# A nanobody against a BrnT family toxin

The target is a BrnT family toxin from Thiorhodovibrio frisius, and the binder is a 119-residue nanobody.

Target sequence: MALNFEWDETKASSNRAKHGIDFDEAVTVFTDALAITIADPSHSREEARFIDVGLSVRCRLLVVVYTERGDNIRVISCRKATSAERKEYERAT

Starting nanobody: QVQLVESGGGLVQAGGSLRLSCAASGSLDRVLSMGWYRQAPGKQRELVAAIIGESRKVYADSVKGRFTISRDNAKNTVYLQMNSLKPGDTAVYYCNLEKLRRGVKTSYWGQGTQVTVSS

This is the structural model for those sequences.
Amino acid sequence: MALNFEWDETKASSNRAKHGIDFDEAVTVFTDALAITIADPSHSREEARFIDVGLSVRCRLLVVVYTERGDNIRVISCRKATSAERKEYERAT
Amino acid sequence: QVQLVESGGGLVQAGGSLRLSCAASGSLDRVLSMGWYRQAPGKQRELVAAIIGESRKVYADSVKGRFTISRDNAKNTVYLQMNSLKPGDTAVYYCNLEKLRRGVKTSYWGQGTQVTVSS
């Protein structure tokens, strides 16, 4: 019934080292009712990827890349939004 | 189609407690989150607390340590226990449920329940 979050712990550690963001914070973007979602056309994987731009519970605007696997949401990466992405978020609201 | 019914609001003195309930019915597959938002007059609606996925709880900074969200999966009901209430907590509290399918979020909202905290 409820969806679950999953991720590769090695990728989570790499993402924290590179971007300073825990995937535990990243998934809180899904509580932003104003978050926008964009399909990611630039990757070559078999599964569709999605990009959410939204506020985390720490009030940071994040870009979260994920896929959907059955009833699981697989988090792939997370970083802070750029100025251009912030403008797009603000325009969509 | 999802329907959400809030209950438990009311008038309470500062320092008091209230417990809100939100019962969900209808199509409850692929639920991304359930939670509570609030809106005071002249202000934007803001997140109060939510459960995302199976068990992850998130809280607004302004309510941490005072409010507790919980869920009864058998009843498809979320609760918000509000302790140590302050006049600044006065608002209409809305239950929210979101589903996610193929990158598309669908939001459902309750009609709201008034919480008024008097000094």
């Amino acid at each position: 019934m409820a969806l679950n979050f999953e991720w590769d712990e090695t990728k989570a550690s790499s993402n924290r080292a590179k971007h300073g963001i825990d995937f535990d914070e990243a998934v809180t973007v899904f509580t932003d009712a104003l978050a926008i979602t964009i399909a990611d056309p630039s990757h070559s994987r078999e599964e569709a990827r999605f990009i959410d731009v939204g506020l985390s519970v720490r009030c940071r605007l994040l870009v979260v890349v994920y896929t959907e696997r059955g009833d699981n949401i697989r988090v792939i990466s997370c970083r802070k939004a750029t100025s251009a992405e912030r403008k797009e978020y603000e325009r969509a609201t | 189609q999802v329907q959400l019914v809030e209950s438990g609001g009311g008038l309470v003195q500062a320092g008091g407690s209230l417990r809100l309930s939100c019962a969900a019915s209808g199509s409850l597959d692929r639920v991304l989150s359930m939670g509570w938002y609030r809106q005071a007059p002249g202000k934007q609606r803001e997140l109060v607390a939510a459960i995302i996925g199976e068990s992850r709880k998130v809280y607004a900074d302004s309510v941490k340590g005072r409010f507790t969200i919980s869920r009864d999966n058998a009843k498809n009901t979320v609760y918000l226990q509000m302790n140590s209430l302050k006049p600044g907590d006065t608002a209409v509290y809305y239950c929210n449920l979101e589903k996610l399918r193929r990158g598309v979020k669908t939001s459902y909202w309750g009609q709201g329940t008034q919480v008024t905290v008097s000094s």

The site spans the target's N terminus (M1 to W7), a helical stretch from D24 to T31, the loop after it, and strands bearing F50, D52, Y66, E68 and I73. Numbering runs sequentially along each chain, without an antibody scheme. Every structure here is a model, and every effect on binding is predicted from those models, not measured. Each mutant is built on the current lead, initially the starting nanobody, and compared with it.

## CDR3 and the face of the helix

The first mutant combines V31M, G103F and K105R. V31 pairs its backbone with target M1 and L3, and the G103 backbone hydrogen-bonds to target E68. K105 lies against target F30, bonds to T37 and forms a salt bridge with D52. The mutant scores far below the current lead. No reliable pose emerges, so we cannot tell which mutation is responsible.

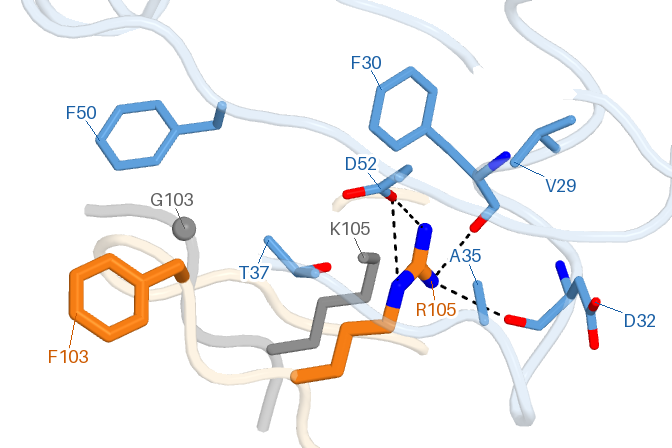
K105R and G103F near target F30, F50 and D52, with old side chains gray, new ones orange and target residues blue. Dashes in these pictures mark polar contacts in a single prediction; the text follows the consensus of the predictions, so the two can differ.

Next, I52T replaces a CDR2 side chain resting on target F5 and V27, while G103L enlarges the glycine bonded to target E68. This is predicted to be severely damaging. The docking is uncertain, but lost hydrophobic surface or crowding in CDR3 could each explain it.

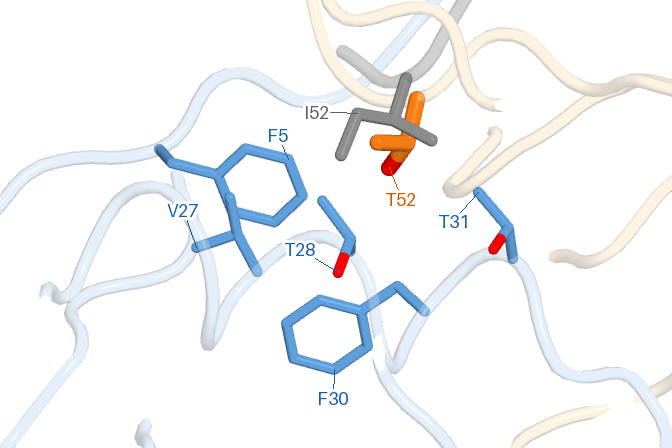
I52T beside target F5, V27 and T31.

V58P alters a contact with target T28 and V57, and G103S adds a small side chain next to target E68. The pair is a much poorer predicted binder. P58 keeps both contacts, and S103 keeps its bond and reaches target F50. However, binder L100 shifts from target Y66 and E68 toward F30, and binder E54 loses its backbone pairing, suggesting that both loops settle less well.

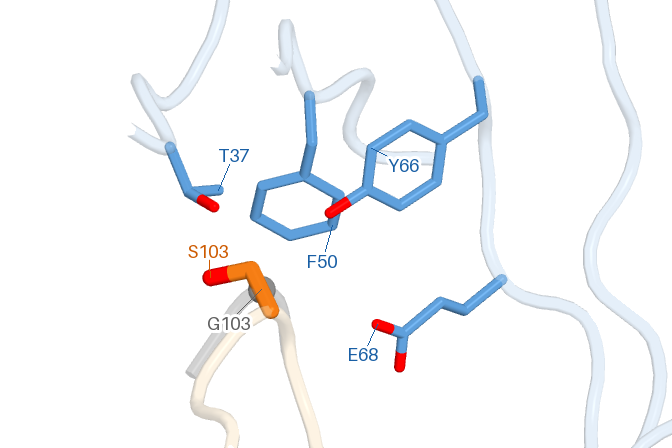
G103S among target F50, Y66 and E68.

## The N-terminal strand and its neighbors

E54W changes a residue that pairs with the target's L3 backbone and bonds to N4. It comes with L100M, where leucine sits against target Y66, E68 and I73. The mutant is predicted to bind far more weakly. Without a trustworthy complex, the cause stays open.

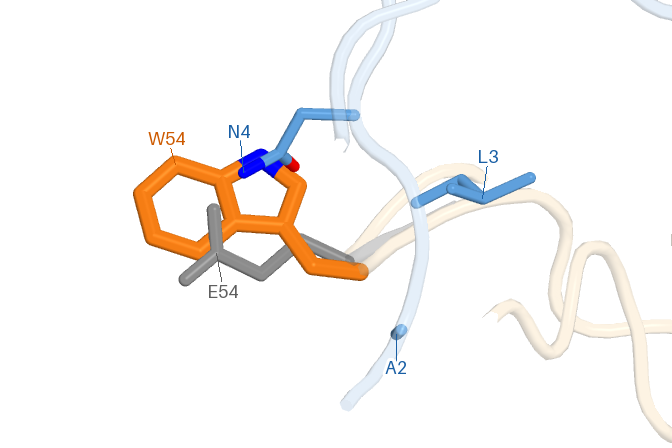
E54W, superposed on the current lead's complex, near target A2, L3 and N4.

In CDR1, V31W and L32W replace the valine paired with target M1 and L3 and the leucine touching target F5 and F30. We expect a much weaker binder. The model finds no convincing placement, perhaps because two adjacent indoles are too bulky here.

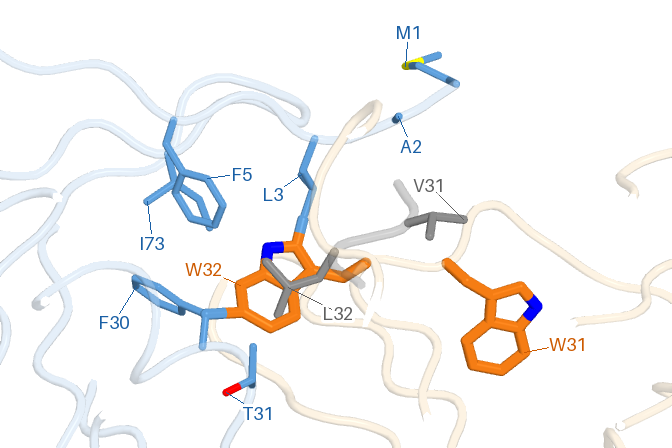
V31W and L32W near target M1, L3, F5 and F30.

I52E puts a charge where isoleucine meets target F5 and V27, and E98D shortens a residue that grazes target F30 and A33. These mutations are predicted to be very damaging. No dependable pose results, though burying a carboxylate against nonpolar residues is a plausible cost.

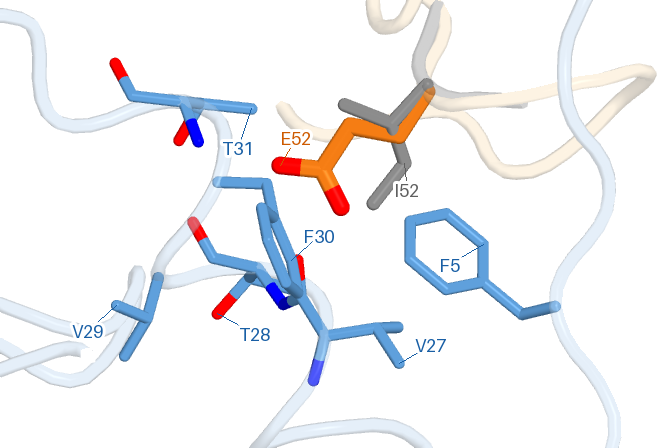
I52E, overlaid on the current lead's complex, near target F5, V27 and F30.

R30I, G53K and E54R come together. Binder R30 forms salt bridges with target E68 and D71, bonds to the M1 and G70 backbones and leans on L3. G53 skims target A2, L3 and F5, while E54 bonds to target L3 and N4. The result scores far below the current lead, with no credible pose. Isoleucine cannot make those salt bridges, but the CDR2 mutations may matter too.

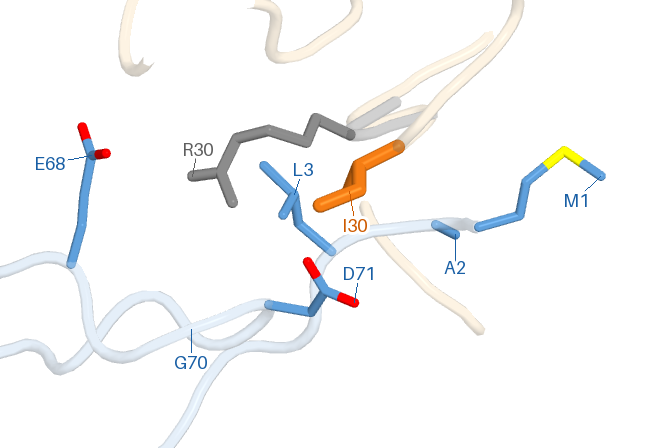
R30I, laid onto the current lead's complex, near target L3, E68 and D71.

## The end of the helix and the adjoining sheet

The next mutant carries S33L, R102L and K105R. S33 has no consistent partner, R102 bonds through its backbone to target E68, and K105 contacts target F30, T37 and D52. It is predicted to bind more tightly, and all three mutations enter the current lead.

Binder L33 and framework L47 now pack against target T31, although I52 loses target V27. L102 keeps the backbone bond. R105 retains target F30 and the D52 salt bridge, and trades the T37 bond for bonds to the target's F30 and D32 backbone. A guanidinium can serve several acceptors at once, which may help alongside the new packing.

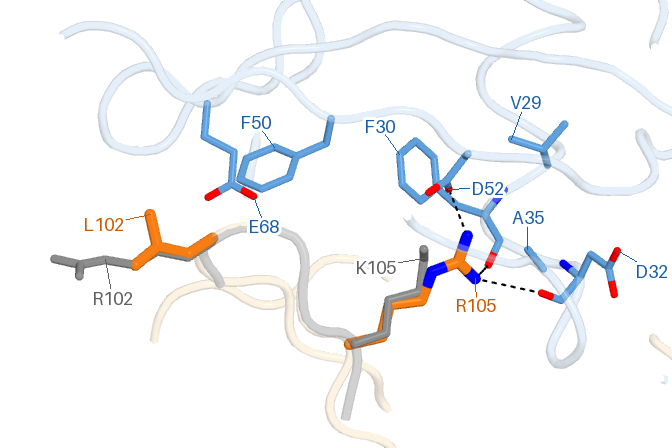
K105R and R102L with target F30, D32, D52 and E68.

I52L reshapes the side chain now touching target F5 and T31, and L100W enlarges the one against target Y66, E68 and I73. The pair is predicted to be tolerated, without gain, and is not kept. L52 adds target V27, while W100 adds target L3 and F30 but leaves E68. Binder R30, V31 and G103 each lose a hydrogen bond, possibly cancelling the extra packing.

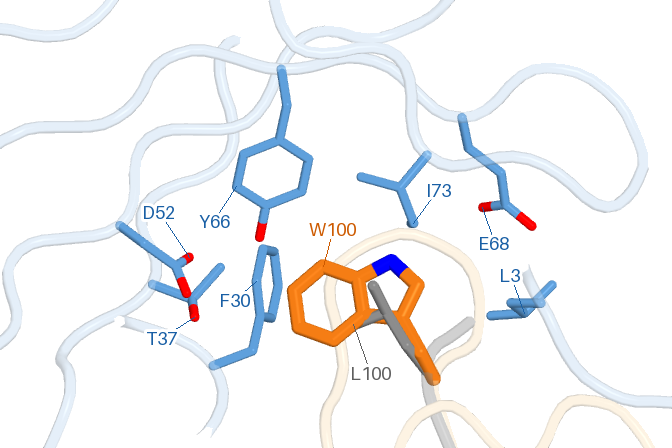
L100W among target L3, F30, Y66 and I73.

G53P stiffens the glycine skimming target A2, L3 and F5, and R105I removes the arginine bonded to target F30, D32 and D52. This is a far poorer predicted binder. Its pose is unresolved, but isoleucine cannot replace the arginine's polar bonds, and proline may distort CDR2.

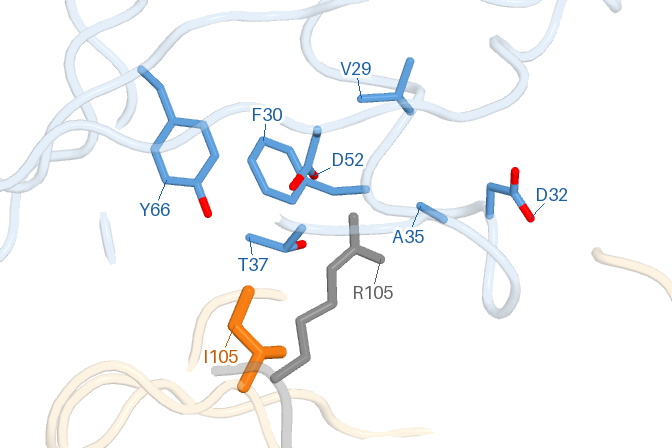
R105I, superposed on the current lead's complex, near target F30, D32 and D52.

L33I changes a contact with target T31, while L102F and G103A change the two residues whose backbones bond to target E68. The mutant scores below the current lead. Both bonds survive, I33 adds target F30 and A103 reaches target F50. Yet binder L47 loses target T31 and L100 loses target Y66, so the additions may displace more useful packing.

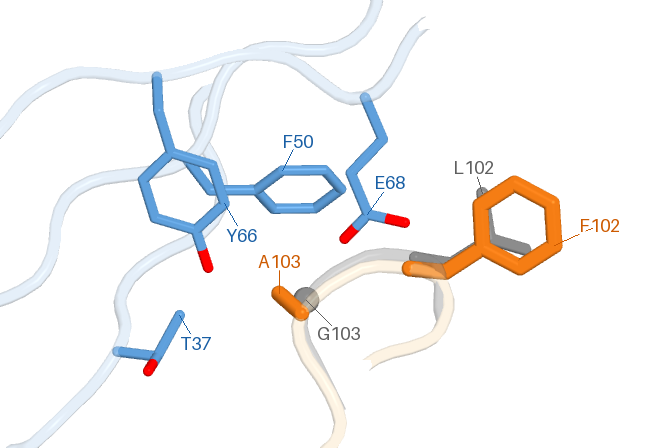
G103A and L102F near target F50, Y66 and E68.

I52L returns, at the contact with target F5 and T31, alongside R101F, where arginine only brushes target E68. This combination is predicted to be advantageous and becomes the current lead. L52 lies on target F5 and V27, and binder V58 picks up target T31. Leucine may fit the helix better, but F101 makes little contact and its share is unexplained.

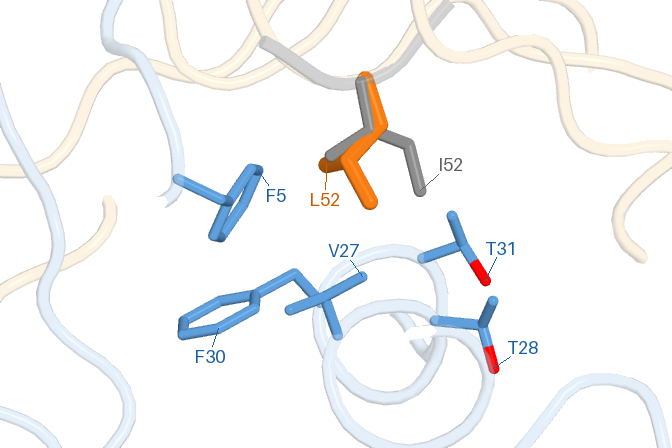
I52L beside target F5, V27 and T31.

## CDR1 and CDR2 around the N terminus

V31I adds a methyl group to the residue paired with target M1 and L3, and E54K reverses a charge lying against target N4. The mutant scores level with the current lead, which stands. Both new side chains touch target A2, and K54 pairs with the target's L3 backbone. Binder L28 loses its backbone bond to target M1, perhaps offsetting those gains.

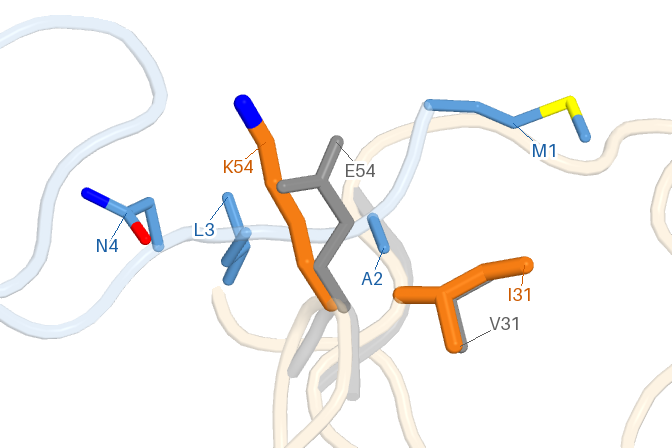
V31I and E54K along target M1 to N4.

E54K, again beside target N4, is now joined by K57L and V104T, at binder positions with no lasting target contact. Predicted binding is essentially unchanged, and none is kept. K54 again meets target A2, L3 and N4, while L57 and T104 stay unengaged. The charge at 54 seems to matter little.

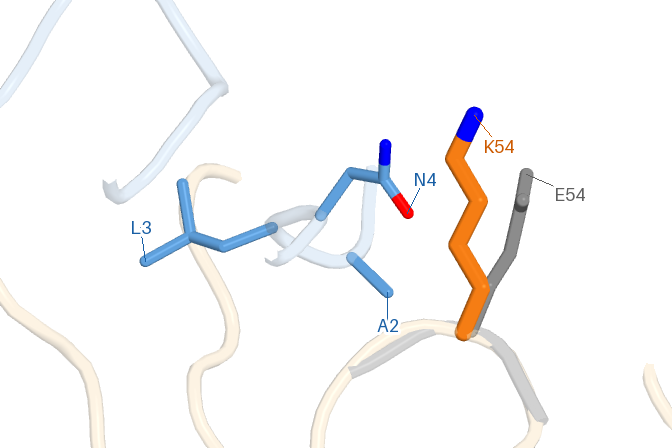
E54K next to target A2, L3 and N4.

V31I, at the pairing with target M1 and L3, is next combined with R56I. Binder R56 forms a salt bridge with target D24 and rests on V27. The mutant is expected to be a weaker binder. I31 adds target A2, but I56 exchanges both arginine contacts for target F5, and binder L33 loses target T31. The loosened hold on the helix may account for the drop.

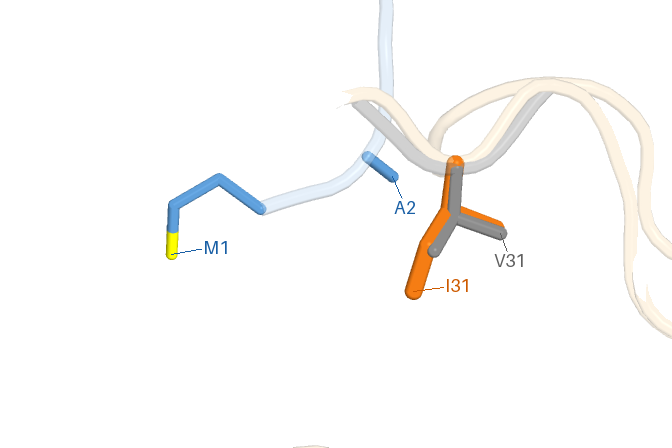
V31I beside target M1 and A2.

L52S shrinks the leucine on target F5 and V27, and G103Y puts a ring on the glycine bonded to target E68. The prediction is for much weaker binding. S52 keeps only target F5, and Y103 reaches target A39 and F50 but loses the E68 bond. CDR1 gains some packing, yet binder R30 loses target G70 and D71, and R56 loses target V27. New nonpolar contacts apparently cannot repay these losses.

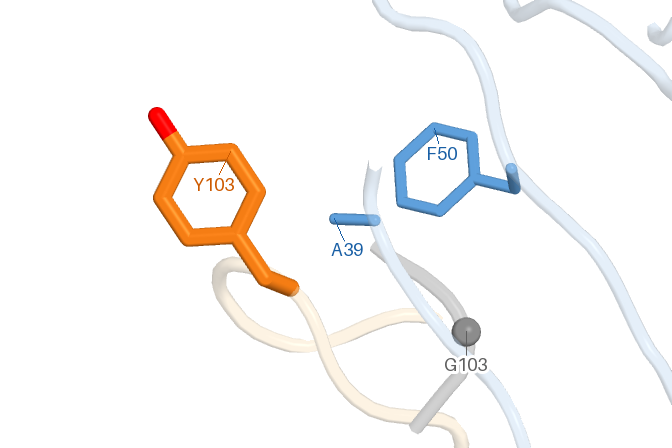
G103Y near target A39 and F50, with the old binder laid onto the new pose.

Another mutant pairs V31I, on the backbone link to target M1 and L3, with E98S, where glutamate just grazes target F30. It scores above the current lead and replaces it. I31 keeps its bonds and adds target A2, binder L52 gains target T31, and S98 has no stable contact. Since V31I brought no net gain with other partners, removing an unpaired charge near an acidic surface may contribute, though neither mutation is tested alone.

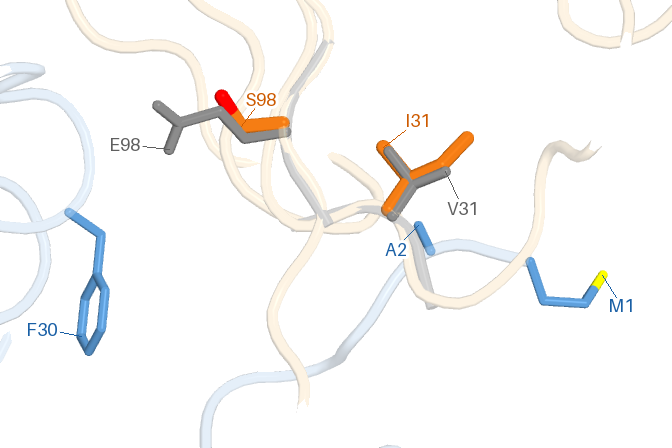
V31I and E98S with target M1, A2 and F30.

E54S and F101L change two residues now at the margins, the first skimming target A2, L3 and N4 and the second target E68. They are predicted to be tolerated but no better, and are left behind. S54 bonds to target L3 and N4, while L101 remains peripheral. Bonds at this edge seem to add little.

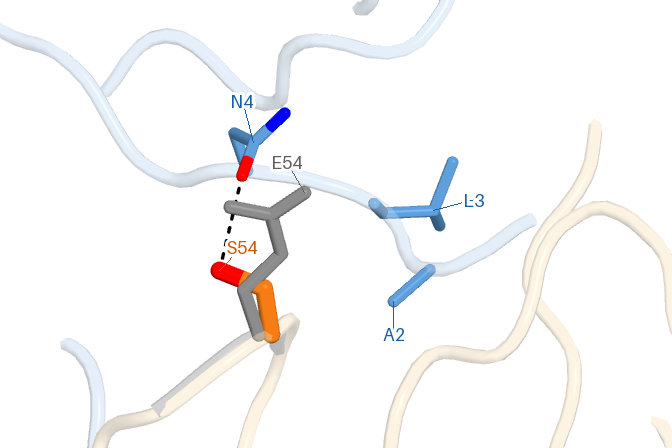
E54S alongside target A2, L3 and N4.

L32V trims a contact with target F30, E54K changes the residue skimming target A2 to N4, and R56I removes the arginine on target D24 and V27. This mutant scores about the same as the current lead and is not adopted. V32 touches target F5, F30 and I73, K54 engages the target's N terminus, and I56 meets target F5. Binder L52 and L100 gain target F30, while V58 loses target T31. Broader packing may compensate for the missing salt bridge this time.

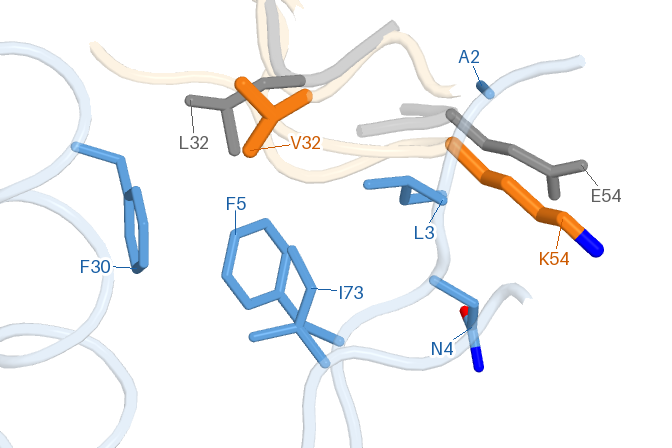
L32V and E54K near target A2, N4, F5, F30 and I73.

## The interface as a whole

The best design carries V31I, S33L, I52L, E98S, R101F, R102L and K105R. It scores far above the starting nanobody, and its interface is modelled with confidence.

Final nanobody: QVQLVESGGGLVQAGGSLRLSCAASGSLDRILLMGWYRQAPGKQRELVAAILGESRKVYADSVKGRFTISRDNAKNTVYLQMNSLKPGDTAVYYCNLSKLFLGVRTSYWGQGTQVTVSS

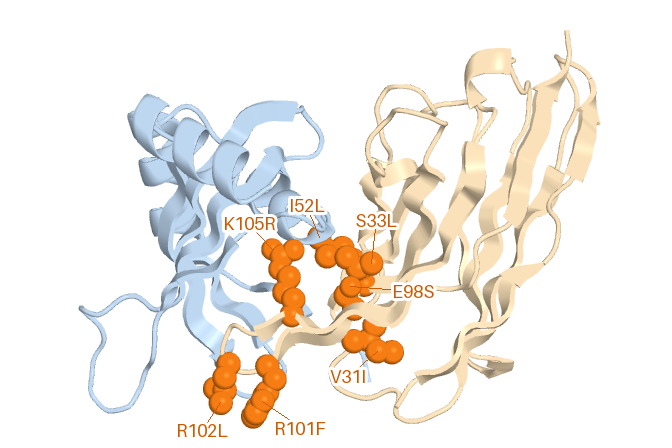
The final complex, with the target pale blue, the binder pale orange and side chains that differ from the start as orange spheres.

The predictions favor aliphatic side chains over the target's F5, V27, T28, F30 and T31, supplied by binder L32, L33, L47, L52 and V58. Nearby, binder I31 packs against target A2 while its backbone pairs with M1 and L3. Leucine at binder 100 covers target Y66 and I73, with tryptophan a tolerated alternative.

Around that packing, the preferred design offers arginines to the target's acids: R30 to E68 and D71, R105 to D52 and nearby backbone, and R56 to D24, the last apparently replaceable when packing compensates. Binder 102 and 103 hold target E68 through their backbones, while 54 accepts glutamate, lysine or serine.

The models argue against polar residues at binder 52, paired tryptophans at 31 and 32, and replacing R30, G53 or R105. Glycine looks safest at 103, since every mutant with a side chain there scores lower. All these mutations came in combinations, so each warning is an inference.